The binder covers a patch of a HEPN AbiU2-like domain-containing protein from Actinomycetes where an exposed strand edge lies among helices. The edge offers backbone hydrogen bonds, and the surface around it mixes aromatic, aliphatic and charged side chains. The binder is a 70-residue miniprotein. All structures and effects on binding described here are computed, not measured.

Target sequence: MRGPNGPGHPPSEPVIAERLRTEATNWINGVSLQSSRIAQAFRNRHSSHVDFQALEIDLHFFLIAVFRLRRCVERVSNRVRGLSVPLTARVGVFDDAIPSLRRLRNVSEHIDEYNLDEGRDSQVSRIQVQTWYLDTAEGGGLIWGWLGERLDVEQTHEAALLLYRGFLADVDTWIGTARAGSDSLSADHPADTSAMSDPADIETA

Starting binder: MYEIEVFVADMEAAEFILKNLKDVEVLSVEEEEDYVKITIRSKKNVKKISKEVLEIVKDTDLEVYALRPA

Structure prediction before any mutation:
């Protein structure tokens, strides 16, 4: 048996960056999927029957995917020292672009408590949680009105794409700099290369 | 003028909202199996109508699902 704890070691900074980059890619694909589903539902809103639950679910999953993408970037900024400054700045720009995101997501994640008037934010009533509206932006994009906030779905998707692309660029640059430094120090001695005797603990996950 | 659809759980909610909603023209009330659709015409946009509807029902157990442009 290989060690008692399989993943008993804290992951290295390169592993953290790579895994959260992969997760962020899944979440931006989720953001794009949900944005597309929401837009299609709105374009087809004149059908004879309205499925409020399906559209509401898509709106909440959009919100969750956007926030989880942001969380991936934030966590790399907290865990990978060489990326802390640039990624903290990118999260700040993103938060400024979508100031309502955290509040909306917090209520969405605790919607069961708010449906009973038991949520942490006493300014959010059960009636406010149960009722939402759709509107159109000047350019024809979709606005979700909820909890007194207005979330522009298209602008939020674009802010998420900008955050994601910047994140990828910073990670790629950081990995390239780390590899260049390591290669320079070990040009004649490839001691920095991990032993390949246990790739199964890393590769098969 | 805006045409706005208001979706509520039942006719009790629809009637209460229409009784209390000011300065709107009621275009239709359509009872479906799992909701009632109220269509109104108003100088107020969907954001303003939503706020007024929430104020109307805030102290009730009436259920309002959603609003949208018609």
């Amino acid at each position: 048996m290989r060690g008692p704890n399989g993943p008993g070691h804290p992951p290295s900074e390169p592993v953290i960056a790579e895994r959260l980059r992969t997760e962020a890619t899944n979440w931006i694909n989720g953001v794009s999927l949900q944005s597309s589903r929401i837009a299609q539902a709105f374009r087809n809103r004149h059908s004879s029957h309205v499925d409020f639950q399906a559209l509401e679910i898509d709106l909440h999953f959009f919100l969750i995917a956007v926030f989880r993408l942001r969380r991936c970037v934030e966590r790399v900024s907290n865990r990978v020292r060489g990326l802390s400054v640039p990624l903290t700045a990118r999260v700040g720009v993103f938060d400024d672009a979508i100031p309502s995101l955290r509040r909306l997501r917090n209520v969405s994640e605790h919607i069961d408590e708010y449906n009973l008037d038991e949520g942490r934010d006493s300014q959010v009533s059960r009636i406010q949680v149960q009722t939402w509206y759709l509107d159109t932006a000047e350019g024809g994009g979709l606005i979700w009105g909820w909890l007194g906030e207005r979330l522009d779905v298209e602008q939020t998707h674009e802010a998420a794409l900008l955050l994601y692309r910047g994140f990828l660029a910073d990670v790629d640059t950081w990995i390239g700099t780390a590899r260049a430094g390591s290669d320079s120090l070990s040009a004649d001695h490839p001691a920095d290369t991990s032993a390949m005797s246990d790739p199964a603990d890393i590769e098969t996950a | 003028m805006y045409e706005i659809e208001v979706f509520v759980a039942d006719m009790e909610a629809a009637e209460f909202i229409l009784k209390n909603l000011k300065d709107v023209e009621v275009l239709s009330v359509e009872e479906e199996e799992d909701y009632v659709k109220i269509t109104i015409r108003s100088k107020k946009n969907v954001k303003k109508i939503s706020k007024e509807v929430l104020e109307i029902v805030k102290d009730t157990d009436l259920e309002v699902y959603a609003l949208r442009p018609a």

At the start, the binder's fourth strand pairs with the target's edge, Y65 and L67 making backbone hydrogen bonds to target W132 and L134. Its second helix lies against target I127, T131 and Y133, while binder F7 and Y35 cover target V50 and F52. Each round edits the baseline, the best design so far, and is judged against it.

## Round 1: F7Y

Binder F7, in the first strand, rests against target V50 and F52, and F7Y adds a hydroxyl to its ring. The result is a predicted loss, so F7 stays. Tyrosine touches the same two residues, leaving the contacts uninformative, though a hydroxyl may be costly to shield from water beside such nonpolar partners.

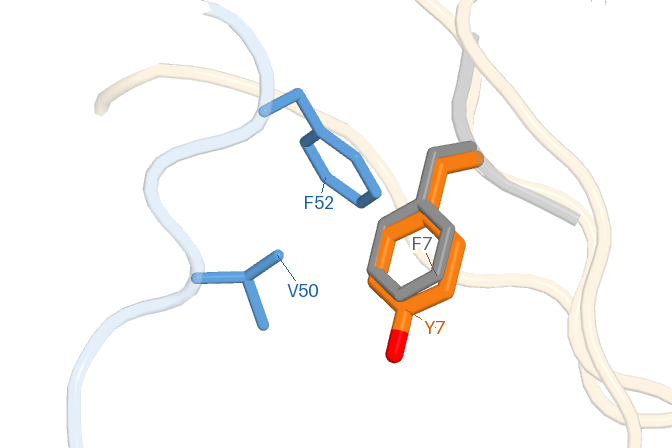
F7Y beside target V50 and F52, with the old side chain gray, the new one orange and target residues blue. Dashes in these pictures mark polar contacts in a single prediction; the text goes by what most predictions agree on, which may be fewer bonds.

## Round 2: K47E

In the binder's second helix, K47 touches target Y133 and R150, bringing two positive charges together. K47E reverses the binder's charge. It comes out ahead in the prediction and becomes the baseline. Glutamate keeps the Y133 contact and forms a salt bridge with R150, so attraction in place of repulsion plausibly helps in this design.

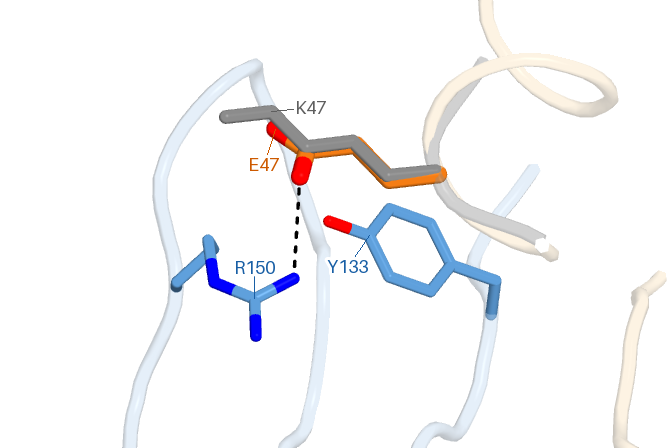
K47E with target Y133 and R150.

## Round 3: L54A

L54A shortens a leucine of the second helix that lies against target I127 and T131. The predicted loss is large, and leucine is retained. Alanine reaches only T131. Binder V64 also loses its hold on T131, and binder Y65 its backbone pairing with target W132. Leucine's bulk probably both covers I127 and supports the neighbouring strand pairing.

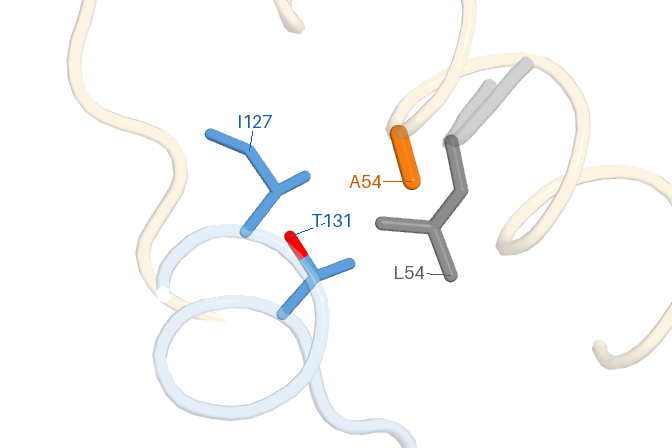
L54A with target I127 and T131.

## Round 4: F7Y

F7Y returns, now on the baseline carrying E47, where binder F7 touches target F52. Again it is expected to hurt and is dropped. Tyrosine contacts both target V50 and F52, but binder P69 and A70 lose their backbone hydrogen bonds to target R45. Accommodating the hydroxyl may shift how the binder sits.

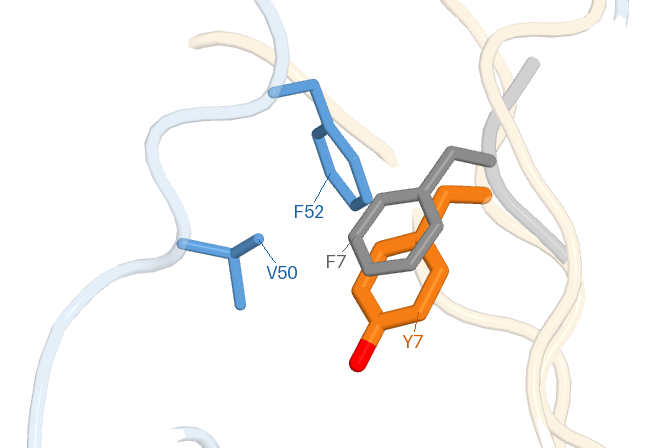
F7Y with target V50 and F52.

## Round 5: A66R and P69R

Two arginines enter the binder's fourth strand. A66R replaces a methyl group resting on target W132. P69R replaces a proline that touches target F42, L134 and D135 and bonds through its backbone to target R45. The pair comes out far behind in the prediction and is discarded.

Binder R66 contacts target F52 and W132. Binder R69 gains a salt bridge to D135 and a backbone bond to L134, but gives up F42 and R45. Long charged chains may suit this largely nonpolar area poorly despite the new bonds, although neither edit can be blamed alone.

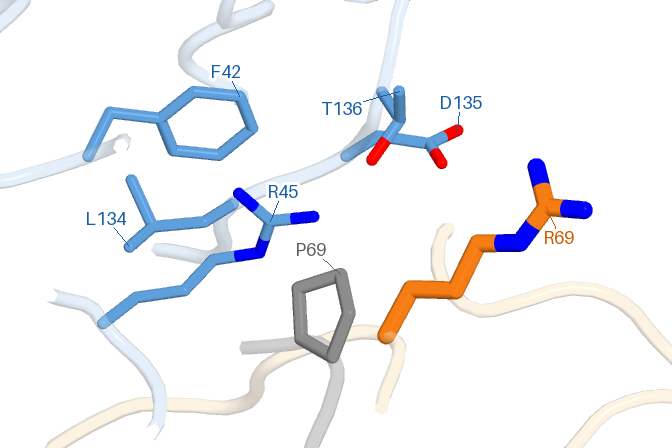
P69R among target F42, R45, L134, D135 and T136.

## Round 6: Y35S and L67Q

Y35S shrinks a binder loop residue touching target F52. L67Q puts an amide on a strand residue that contacts target Y133 and pairs with target W132 and L134. Together they give a predicted loss, and neither is kept. Serine still touches F52, and glutamine preserves the pairing but leaves Y133. Reduced nonpolar coverage at either position could be responsible.

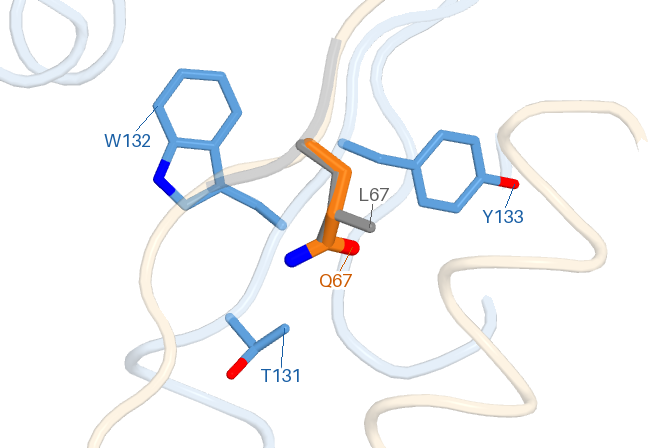
L67Q with target T131, W132 and Y133.

## Round 7: A70L

The binder's last residue, A70, bonds through its backbone to target R45, and A70L enlarges its side chain. The prediction is essentially unchanged, so alanine remains. Leucine adds a backbone bond to target H46 but makes no side-chain contact, which suggests that bulk has little to do here.

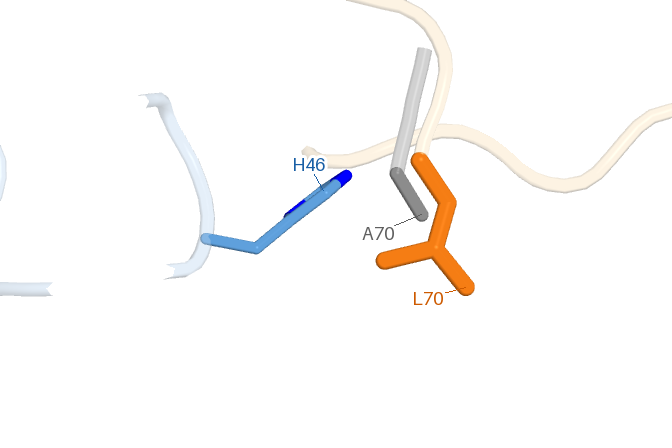
A70L near target H46.

## Round 8: D34L and S50H

D34L alters a binder loop residue with no consistent target contact, while S50H enlarges a second-helix residue touching target Y133. The pair brings a predicted gain, and both edits join the baseline.

Binder L34 still has no lasting partner. Histidine keeps Y133 and adds a hydrogen bond to the backbone of target T131, and binder V57 now meets target I127. Histidine's combination of a ring and a hydrogen-bonding nitrogen offers a plausible explanation, but its share cannot be separated from that of D34L.

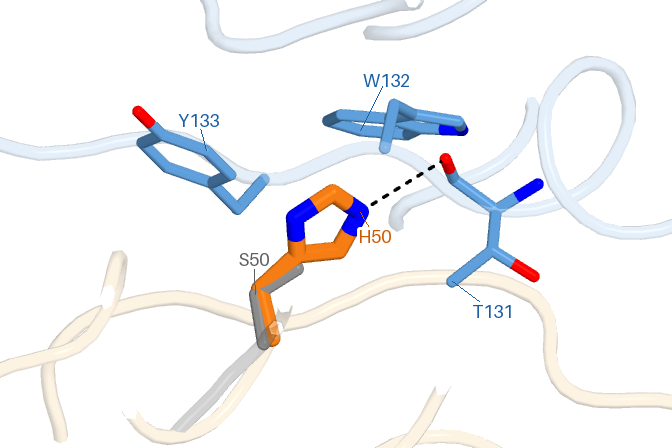
S50H with target T131, W132 and Y133.

## Round 9: R68P

Binder R68, in the fourth strand, leans on target R45 and bonds to its backbone, at the price of placing like charges close together. With R68P the prediction comes out level, and the baseline stands. Proline touches target L134 instead. Charge relief and a nonpolar contact may roughly offset the lost hydrogen bond.

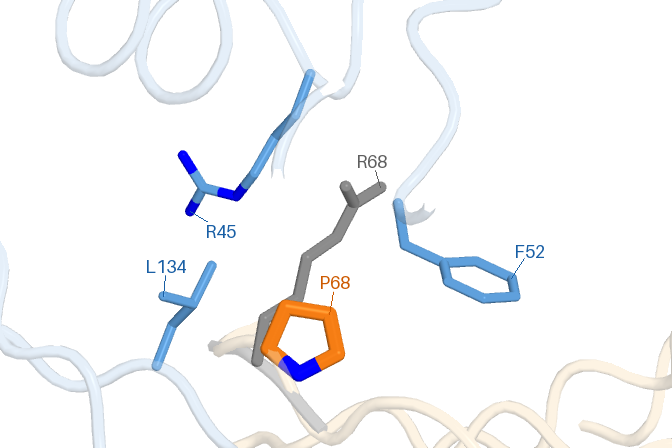
R68P with target R45, F52 and L134.

## Round 10: R68K

R68K swaps the same arginine, with its contact and hydrogen bond to target R45, for another positive residue. The edit is expected to hurt and is set aside. Lysine touches target L134 and stays near the charge of R45 without bonding to it. Binder P69 and A70 lose their bonds to R45 too. The repulsion seems to persist without its compensation.

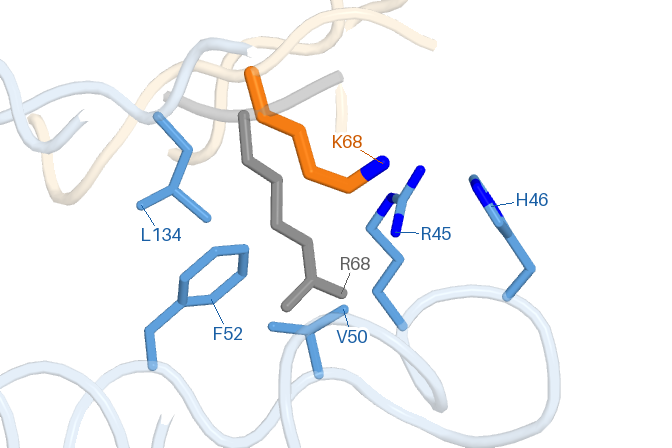
R68K among target R45, H46, V50, F52 and L134.

## Round 11: R68I

R68I puts a branched hydrocarbon in place of the arginine lying against target R45. It comes out ahead in the prediction and is carried forward. Isoleucine nestles against target F42, W132 and L134. Like proline it removes the like-charge pairing, but it reaches more of this hydrophobic cluster and generally suits a strand better, which may explain the difference.

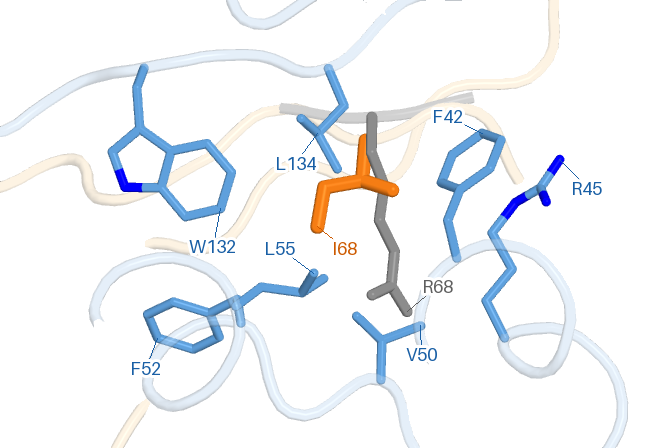
R68I among target F42, R45, V50, F52, L55, W132 and L134.

## Round 12: Y65N

Y65N removes the ring from a fourth-strand residue that touches target F52 and bonds through its backbone to target W132. No appreciable change is predicted, and tyrosine stays. Asparagine preserves all these contacts, suggesting that this position works mainly through its backbone.

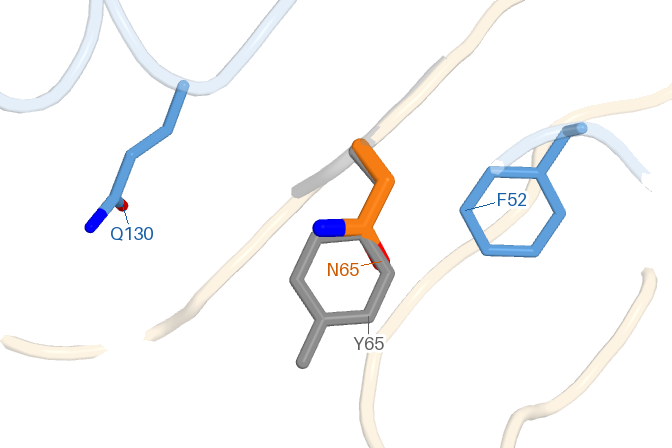
Y65N with target F52 and Q130.

## Round 13: E47K

Binder E47 touches target Y133 and forms a salt bridge with target R150, and E47K restores the original lysine. The two designs come out about even in the prediction, so E47 is retained. Lysine contacts both residues and again sits near a like charge. The contacts do not explain the contrast with round 2. Perhaps the charge matters less once D34L, S50H and R68I are present.

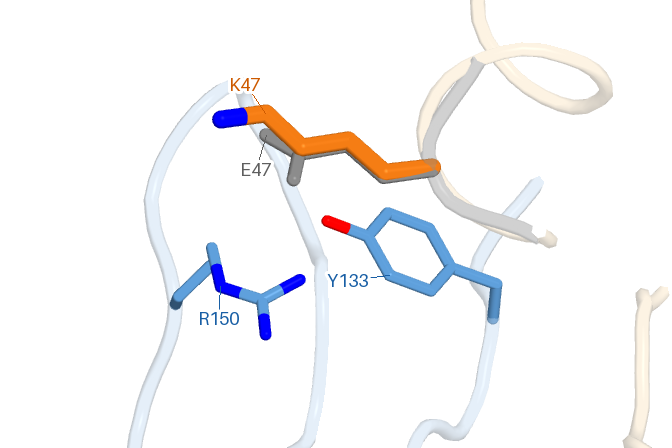
E47K with target Y133 and R150.

## Round 14: F7R

F7R introduces a charge where the binder's phenylalanine covers target V50 and F52. A predicted loss follows, leaving the baseline as it is. Arginine touches only F52, binder Y35 and Y65 lose contact with that residue, and binder I68 parts from target F42. As with tyrosine, a polar group appears ill suited to this patch.

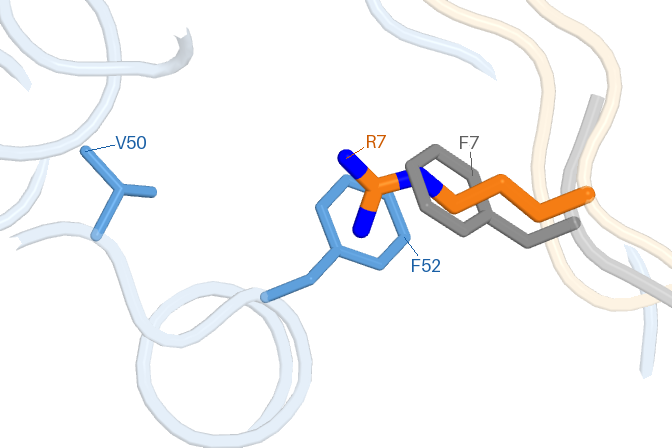
F7R with target V50 and F52.

## Round 15: L62E and V64N

L62E and V64N make the loop before the binder's fourth strand more polar. L62 bonds through its backbone to target R126, and V64 both rests on target T131 and makes a backbone bond to it. The pair is expected to hurt greatly and is not adopted.

Glutamate keeps the R126 bond, whereas asparagine leaves T131 and only grazes target Q130. Binder Y65 gains backbone pairing with Q130 and loses a bond to target W132, from which binder I68 also separates. The strand appears to be reseated, though either edit could contribute.

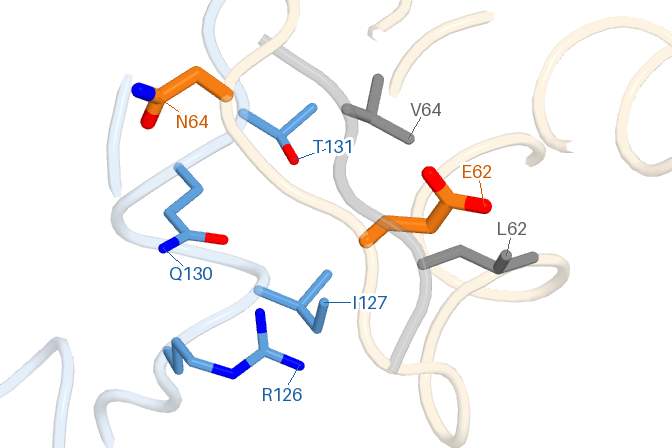
L62E and V64N with target R126, I127, Q130 and T131.

## What the target wants

The best design is the one from round 11. It carries D34L, K47E, S50H and R68I, and comes out far ahead of the start in the prediction, with a confidently modelled interface.

Final binder: MYEIEVFVADMEAAEFILKNLKDVEVLSVEEEELYVKITIRSKKNVEKIHKEVLEIVKDTDLEVYALIPA

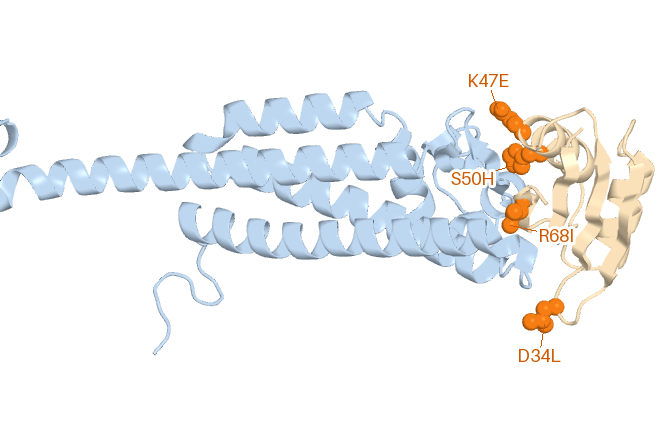
The final complex, with the target pale blue, the binder pale orange and side chains that differ from the start as orange spheres.

The predictions favor a binder that pairs its backbone with target W132 and L134 through positions 65 and 67, and surrounds that pairing with nonpolar side chains. Isoleucine at 68 meets the target's F42, W132 and L134 cluster, phenylalanine at 7 covers target V50 and F52, and leucine at 54 spans target I127 and T131. Histidine at 50, bonding to the target backbone, is favored in company with L34. Glutamate at 47 complements target R150, although its predicted benefit depends on the rest of the design. Positions 65 and 70 tolerate the side chains tried.

The predictions argue against polar groups at binder position 7, truncation at 54 and lysine at 68. With the caution due to paired edits, they also disfavor arginines at 66 and 69, and polar replacements at 35 and 67 or at 62 and 64. On this surface, a new salt bridge or hydrogen bond looks most useful when the strand pairing and its hydrophobic surroundings stay in place.